Designing a nanobody against large ribosomal subunit protein uL14c

How can a binder suit a surface where oily side chains, charges of both signs and polar backbone groups lie close together? That is the problem posed by this site on large ribosomal subunit protein uL14c, formed by strands and their neighboring loops.

Target sequence: MIQPQTHLNVADNSGARELMCIRILGASNRRYAYIGDIVVAVIKQAVPNTNLERSEVIRAVIVRTCKELKRSNGIIIQYDDNAAVVIDQEGNPKGTRIFCAIARELRQLNFTKIVSLAPEVL

Starting nanobody sequence: AVQLQASGGGFVQPGGSLRLSCAASGFTISTYNMGWFRQAPGKEREFVSAIIWSVDLDYYADSVKGRFTISRDNSKNTVYLQMNSLRAEDTATYYCAAAKKDFLGDEEKYDYWGQGTQVTVSS

Predicted structure:
Amino acid sequence: MIQPQTHLNVADNSGARELMCIRILGASNRRYAYIGDIVVAVIKQAVPNTNLERSEVIRAVIVRTCKELKRSNGIIIQYDDNAAVVIDQEGNPKGTRIFCAIARELRQLNFTKIVSLAPEVL
Amino acid sequence: AVQLQASGGGFVQPGGSLRLSCAASGFTISTYNMGWFRQAPGKEREFVSAIIWSVDLDYYADSVKGRFTISRDNSKNTVYLQMNSLRAEDTATYYCAAAKKDFLGDEEKYDYWGQGTQVTVSS
Repeated sequence: MIQPQTHLNVADNSGARELMCIRILGASNRRYAYIGDIVVAVIKQAVPNTNLERSEVIRAVIVRTCKELKRSNGIIIQYDDNAAVVIDQEGNPKGTRIFCAIARELRQLNFTKIVSLAPEVL
Repeated sequence: AVQLQASGGGFVQPGGSLRLSCAASGFTISTYNMGWFRQAPGKEREFVSAIIWSVDLDYYADSVKGRFTISRDNSKNTVYLQMNSLRAEDTATYYCAAAKKDFLGDEEKYDYWGQGTQVTVSS
């Protein structure tokens, strides 16, 4: 379950490697973030010589989760990690590549730019 | 010149309350990430709480969550830390700090620091 204090892998080449969720945007009463939710996070690890730094506060969208996802056709999808893509205030990805698979639901949730950068959409 | 003036410290019994103030001059707090840190003798300075302006977020270290409340008064250019249910381990010098960029928790990234105010929680 993704909640405040949960660490997230970064699924893009933005320069961030690991995030810690600090707030889930949208509703003040939400305990958990799911695929397509936007979180406020702090960067816990970053690649040197990039525009993103450790301790910087950023926005990110959840693209994978360890939580089982039951689809309408009865198939259950479960990813190996909790991962996010770093976005700007307008919802555009800061990176140019996305690593590994991301959830198909992101297309339905209007993250078409992110989906277009992914090598695999499950 | 930029200055941060922390005040409101003192002696208090366990379970008591204190309200710290941090008055800023030379800049307006509305465009800065304002935060509180503390340092007990012999320990490293640690993060306590911050307001992050870009996302309108109050954030707290786990050790103080539920007991401390950060707030601000833009008309007085002042940030507050309301400390309730104080414990002996809260004894420390409390520092307010300001960062121009959206940084959280990393003391090396804060641009301006106050001189600190002593809080002592003792029977």

All structures and binding outcomes here are computed, not measured. Numbering is sequential along each chain and follows no antibody scheme. Every mutation is in the nanobody, whose binding loops are CDR1, CDR2 and CDR3.

1. What does isoleucine in place of Phe103, in CDR3, do to the starting design? Result: The mutant is predicted to bind more tightly and is carried forward. Phenylalanine rests against target Glu53, Ser55 and Glu56. Isoleucine keeps the last two contacts, while binder Lys109 now presses against Glu53. The smaller side chain may leave room for that charged pair to settle together.

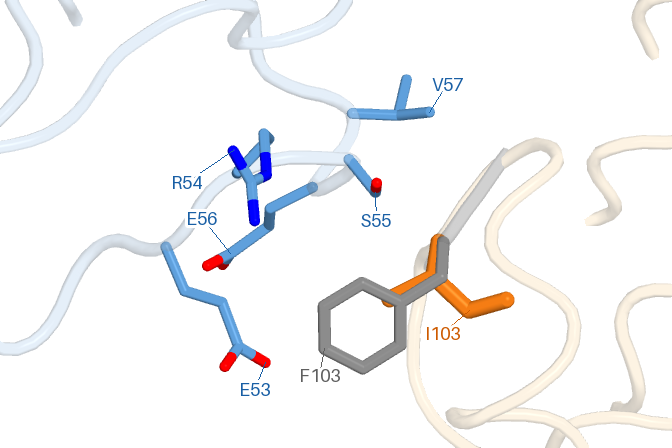
Isoleucine in place of Phe103 near target residues Glu53 to Val57, with the old side chain gray, the new one orange and the target blue. Here and below, any dashes link polar atoms that lie close in one sampled model; the discussion ignores those that don't recur across predictions.

2. How does CDR2 respond to tryptophan in place of Val55 and tyrosine in place of Leu57? Result: The pair is predicted to be very damaging and is dropped. Val55 normally meets target Val40, and Leu57 meets target Ile22 and Arg23. The mutant cannot be placed reliably, so crowding by the larger rings is only a guess.

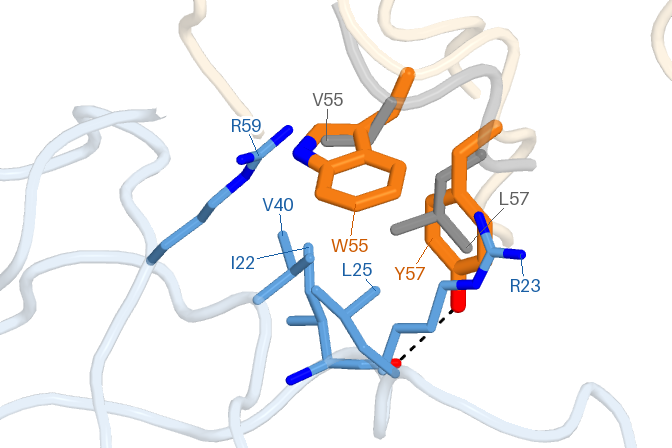
Tryptophan in place of Val55 and tyrosine in place of Leu57, near target Ile22, Arg23 and Val40.

3. What follows from tryptophan in place of Ser54 and serine in place of Ile103? Result: By the model, this mutant is far less likely to bind than the best design so far, which stands. Ser54 only grazes target Arg59, whereas Ile103 lies against target Ser55 and Glu56. Added bulk in CDR2 or lost packing in CDR3 could be responsible, but the new arrangement is uncertain.

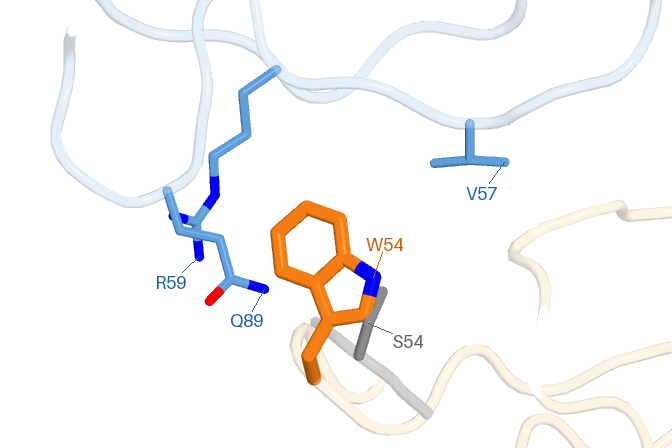
Tryptophan in place of Ser54, near target Val57, Arg59 and Gln89.

4. What happens with lysine in place of both Leu104 and Asp106 in CDR3? Result: Predicted binding weakens sharply, and neither mutation is kept. Leu104 touches target Val42 and pairs its backbone with target Ser55, to which binder Asp106 also hydrogen-bonds. No dependable structure emerges for the mutant. Long, positive side chains plausibly suit neither the oily contact nor the short polar one.

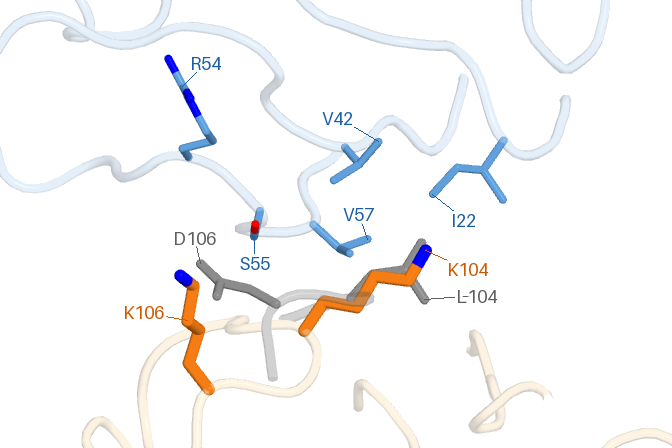
Lysine in place of Leu104 and Asp106, near target Val42, Arg54 and Ser55.

5. How do phenylalanine in place of Ile52 and threonine in place of Ser54 fare in CDR2? Result: They are predicted to strengthen binding, and both are kept. Phe52 preserves the contact with target Val57, while position 54 trades a glancing touch on target Arg59 for a backbone hydrogen bond to target Gln89. Binder Val55 gains contacts with target Val57, Ile58 and Arg59, although binder Leu57 leaves target Ile22. The loop seems to reseat itself, and neither mutation can take sole credit.

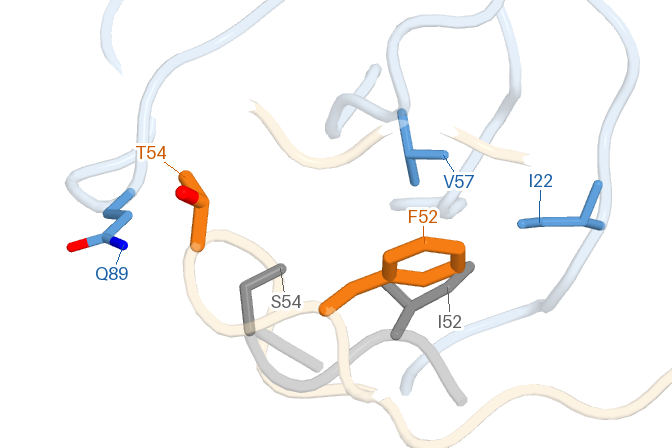
Phenylalanine in place of Ile52 and threonine in place of Ser54, near target Ile22, Val57 and Gln89.

6. What about tyrosine in place of Phe52, with threonine in place of Asp102 in CDR3? Result: The mutant is far less likely to bind, by the model, and is set aside. Phe52 leans on target Val57, whose backbone hydrogen-bonds with that of Asp102. An added hydroxyl or a branched side chain might disturb these contacts, but no trustworthy structure shows which.

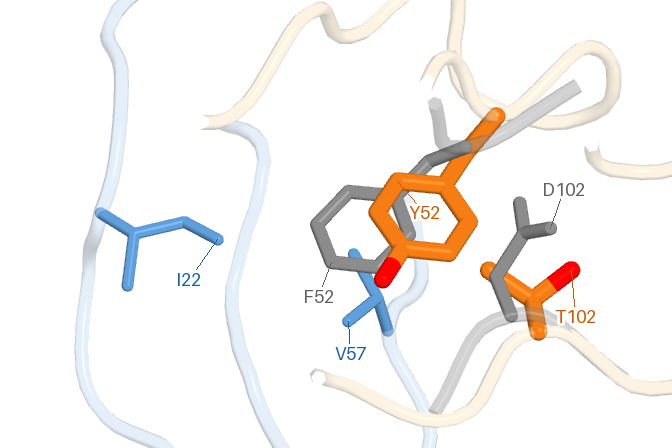
Tyrosine in place of Phe52 and threonine in place of Asp102, near target Ile22 and Val57.

7. How does CDR3 take asparagine in place of Asp102 and proline in place of Ile103? Result: The combination is predicted to be highly damaging and is discarded. The original residues run along target Ser55, Glu56 and Val57, while the mutant's placement is unresolved. Asparagine removes a charge and proline restricts the backbone, so either might upset the loop's shape.

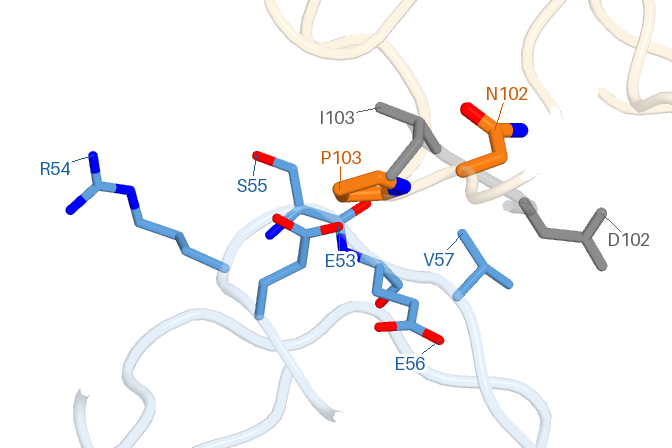
Asparagine in place of Asp102 and proline in place of Ile103, overlaid on the earlier design's pose beside target Glu53 to Val57.

8. What does glutamate in place of Asp102 do alone? Result: This mutant is predicted to bind much more weakly, so aspartate stays. The charge and the backbone hydrogen bond with target Val57 survive. In CDR2, however, Val55 loses target Val57, Ile58 and Arg59, while Thr54 gains a hydrogen bond to Arg59 and Leu57 regains target Ile22. One extra methylene group appears to shift how the neighboring loop sits.

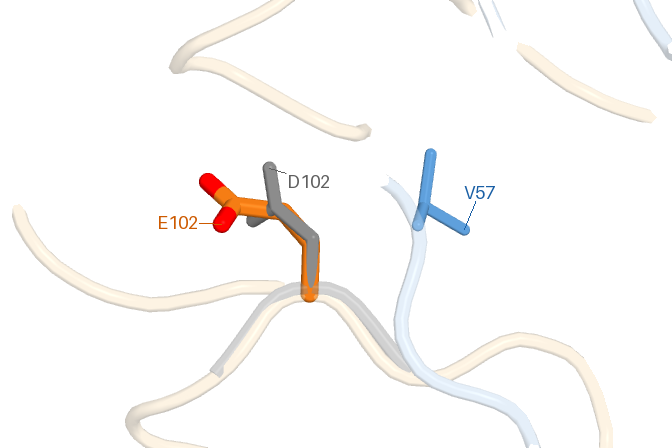
Glutamate in place of Asp102, beside target Val57.

9. What comes of proline in place of Ile103 and alanine in place of Leu104? Result: They are predicted to weaken binding greatly and are not retained. Ile103 contacts target Ser55 and Glu56, and Leu104 contacts target Val42 and the Ser55 backbone. The model finds no convincing fit for the mutant, perhaps because proline distorts CDR3 or alanine covers too little oily surface.

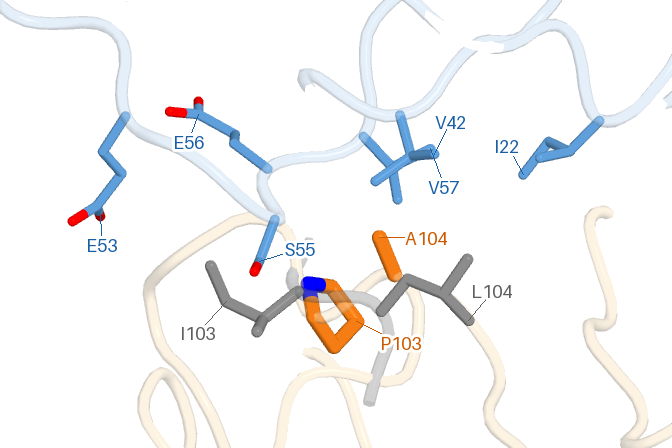
Proline in place of Ile103 and alanine in place of Leu104, overlaid on the earlier design's pose near target Val42, Ser55 and Glu56.

10. What is the effect of threonine in place of Asn33 in CDR1 and serine in place of Trp53 in CDR2? Result: The pair is predicted to be advantageous and joins the best design so far. Before and after, position 33 has no lasting target contact and position 53 only brushes target Gln89. Binder Asp102 gains packing against target Val57, but the mutated residues' own contacts do not explain the improvement.

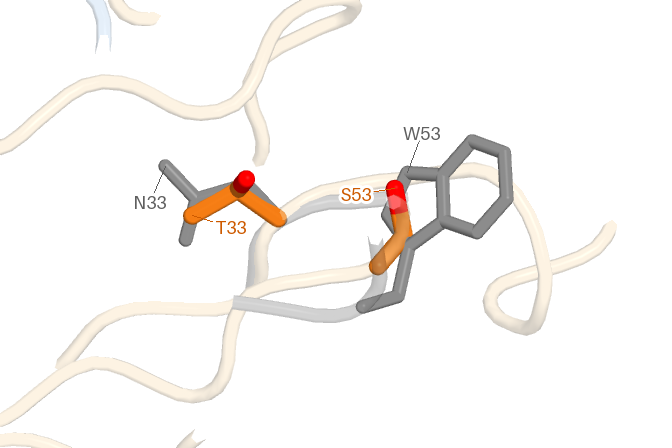
Threonine in place of Asn33 and serine in place of Trp53, with no target residue close enough to draw.

11. How do threonine in place of Asp58 in CDR2 and tyrosine in place of Ile103 fare? Result: The mutant is predicted to bind more weakly and is dropped. Position 58 keeps its backbone hydrogen bond to target Arg23. Tyr103 leaves target Ser55 and hydrogen-bonds to target Glu53, but binder Lys109 and Asp102 lose their packing against target Glu53 and Val57, respectively. The new bond may not repay those losses.

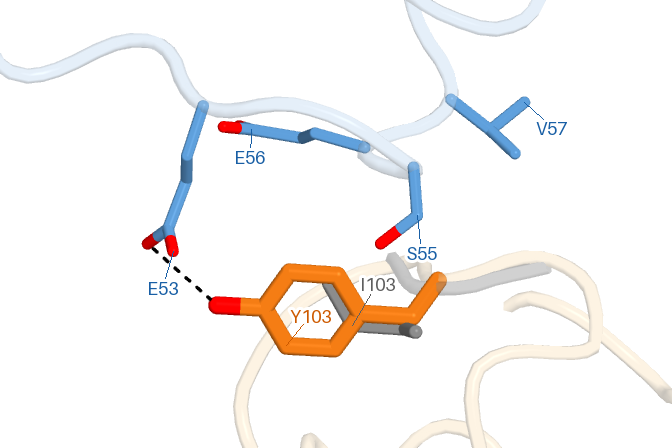
Tyrosine in place of Ile103, near target Glu53, Ser55, Glu56 and Val57.

12. What happens with glutamate in place of Lys101 in CDR3? Result: The mutation is predicted to weaken binding, so lysine remains. Lys101 forms salt bridges with target Glu53 and Glu56 and a hydrogen bond to the backbone of target Asn51. Glutamate forfeits these and brings a negative charge close to Glu56, which probably repels it.

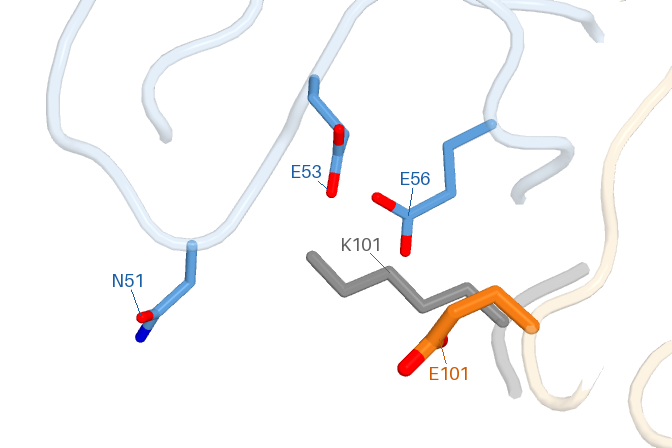
Glutamate in place of Lys101, near target Asn51, Glu53 and Glu56.

13. What follows from restoring serine in place of Thr54 and phenylalanine in place of Ile103? Result: The mutant is less likely to bind, by the model, and is not adopted. Ser54 keeps the backbone hydrogen bond to target Gln89 but lacks threonine's packing there. Phe103 again reaches target Glu53, and binder Lys109 stops pressing against it, suggesting that the two compete for space. Binder Asp102 also loses packing against target Val57.

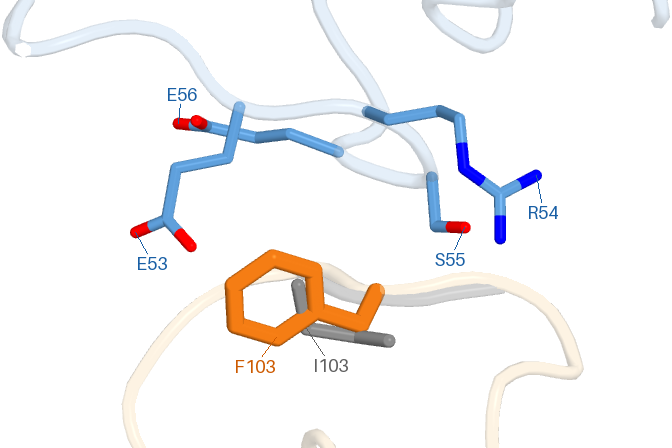
Phenylalanine in place of Ile103, near target Glu53, Arg54, Ser55 and Glu56.

14. What does valine in place of Leu104 do? Result: It is predicted to be severely damaging, and leucine stays. By now Leu104 reaches both target Ile22 and Val42. Valine keeps the backbone pairing with target Ser55 but touches target Val57 instead, and binder Val55 and Asp102 each lose some packing. Valine is also oily, so its shorter reach and earlier branching are the likely problem.

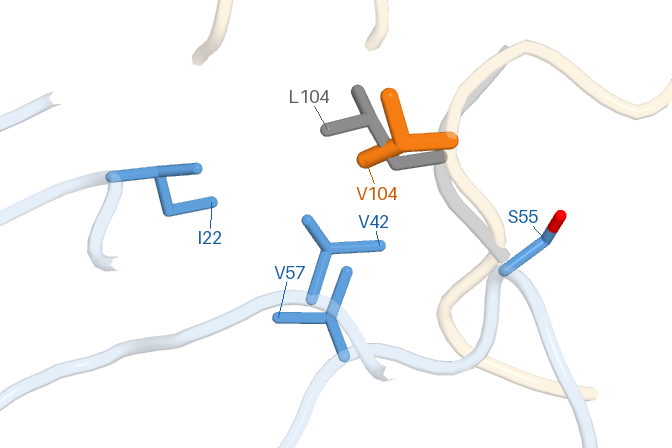
Valine in place of Leu104, near target Ile22, Val42, Ser55 and Val57.

15. How does CDR3 respond to asparagine in place of Lys101 and tyrosine in place of Ile103? Result: The mutant is predicted to bind far more weakly and is discarded. Asn101 has no stable target contact to replace lysine's salt bridges. Tyr103 hydrogen-bonds to target Glu53, while binder Lys109 loses its packing there. Disturbing both lysines at once may account for the large drop.

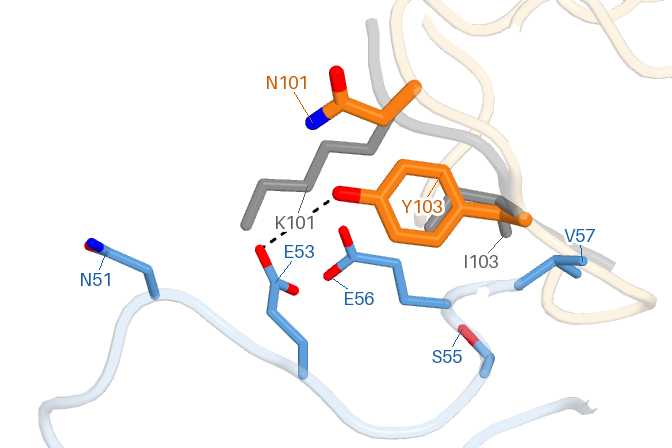
Asparagine in place of Lys101 and tyrosine in place of Ile103, near target Asn51, Glu53 and Glu56.

The best design overall is mutant 10, which carries Thr33, Phe52, Ser53, Thr54 and Ile103. Its interface is modelled with confidence, and it is predicted to bind far more tightly than the starting design.

Final sequence: AVQLQASGGGFVQPGGSLRLSCAASGFTISTYTMGWFRQAPGKEREFVSAIFSTVDLDYYADSVKGRFTISRDNSKNTVYLQMNSLRAEDTATYYCAAAKKDILGDEEKYDYWGQGTQVTVSS

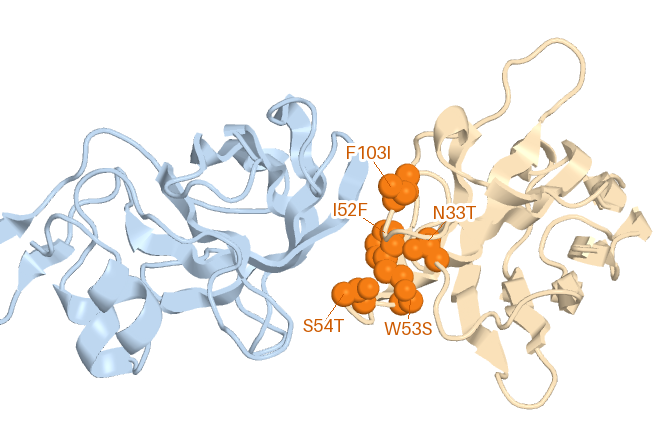
The whole final complex, with the target pale blue, the binder pale orange and side chains that differ from the start as orange spheres.

What does this target want from a binder? The predictions favor a CDR3 whose backbone, at Asp102 and Leu104, pairs with target Val57 and Ser55, supported by a hydrogen bond from binder Asp106. They favor positive lysines at 101 and 109 facing the target's glutamates, compact isoleucine at 103, and leucine's reach at 104 toward target Ile22 and Val42. In CDR2, the preferred design lays the hydrophobic side chains of Phe52, Val55, Leu57 and Tyr59 across the target's strands, with Thr54 and Asp58 supplying backbone hydrogen bonds.

The predictions disfavor a negative charge at binder position 101, a longer acid at 102, an aromatic ring at 103 and a shorter side chain at 104. Proline at 103 and large rings at 55 and 57 also look best avoided, although they appear only in paired mutations.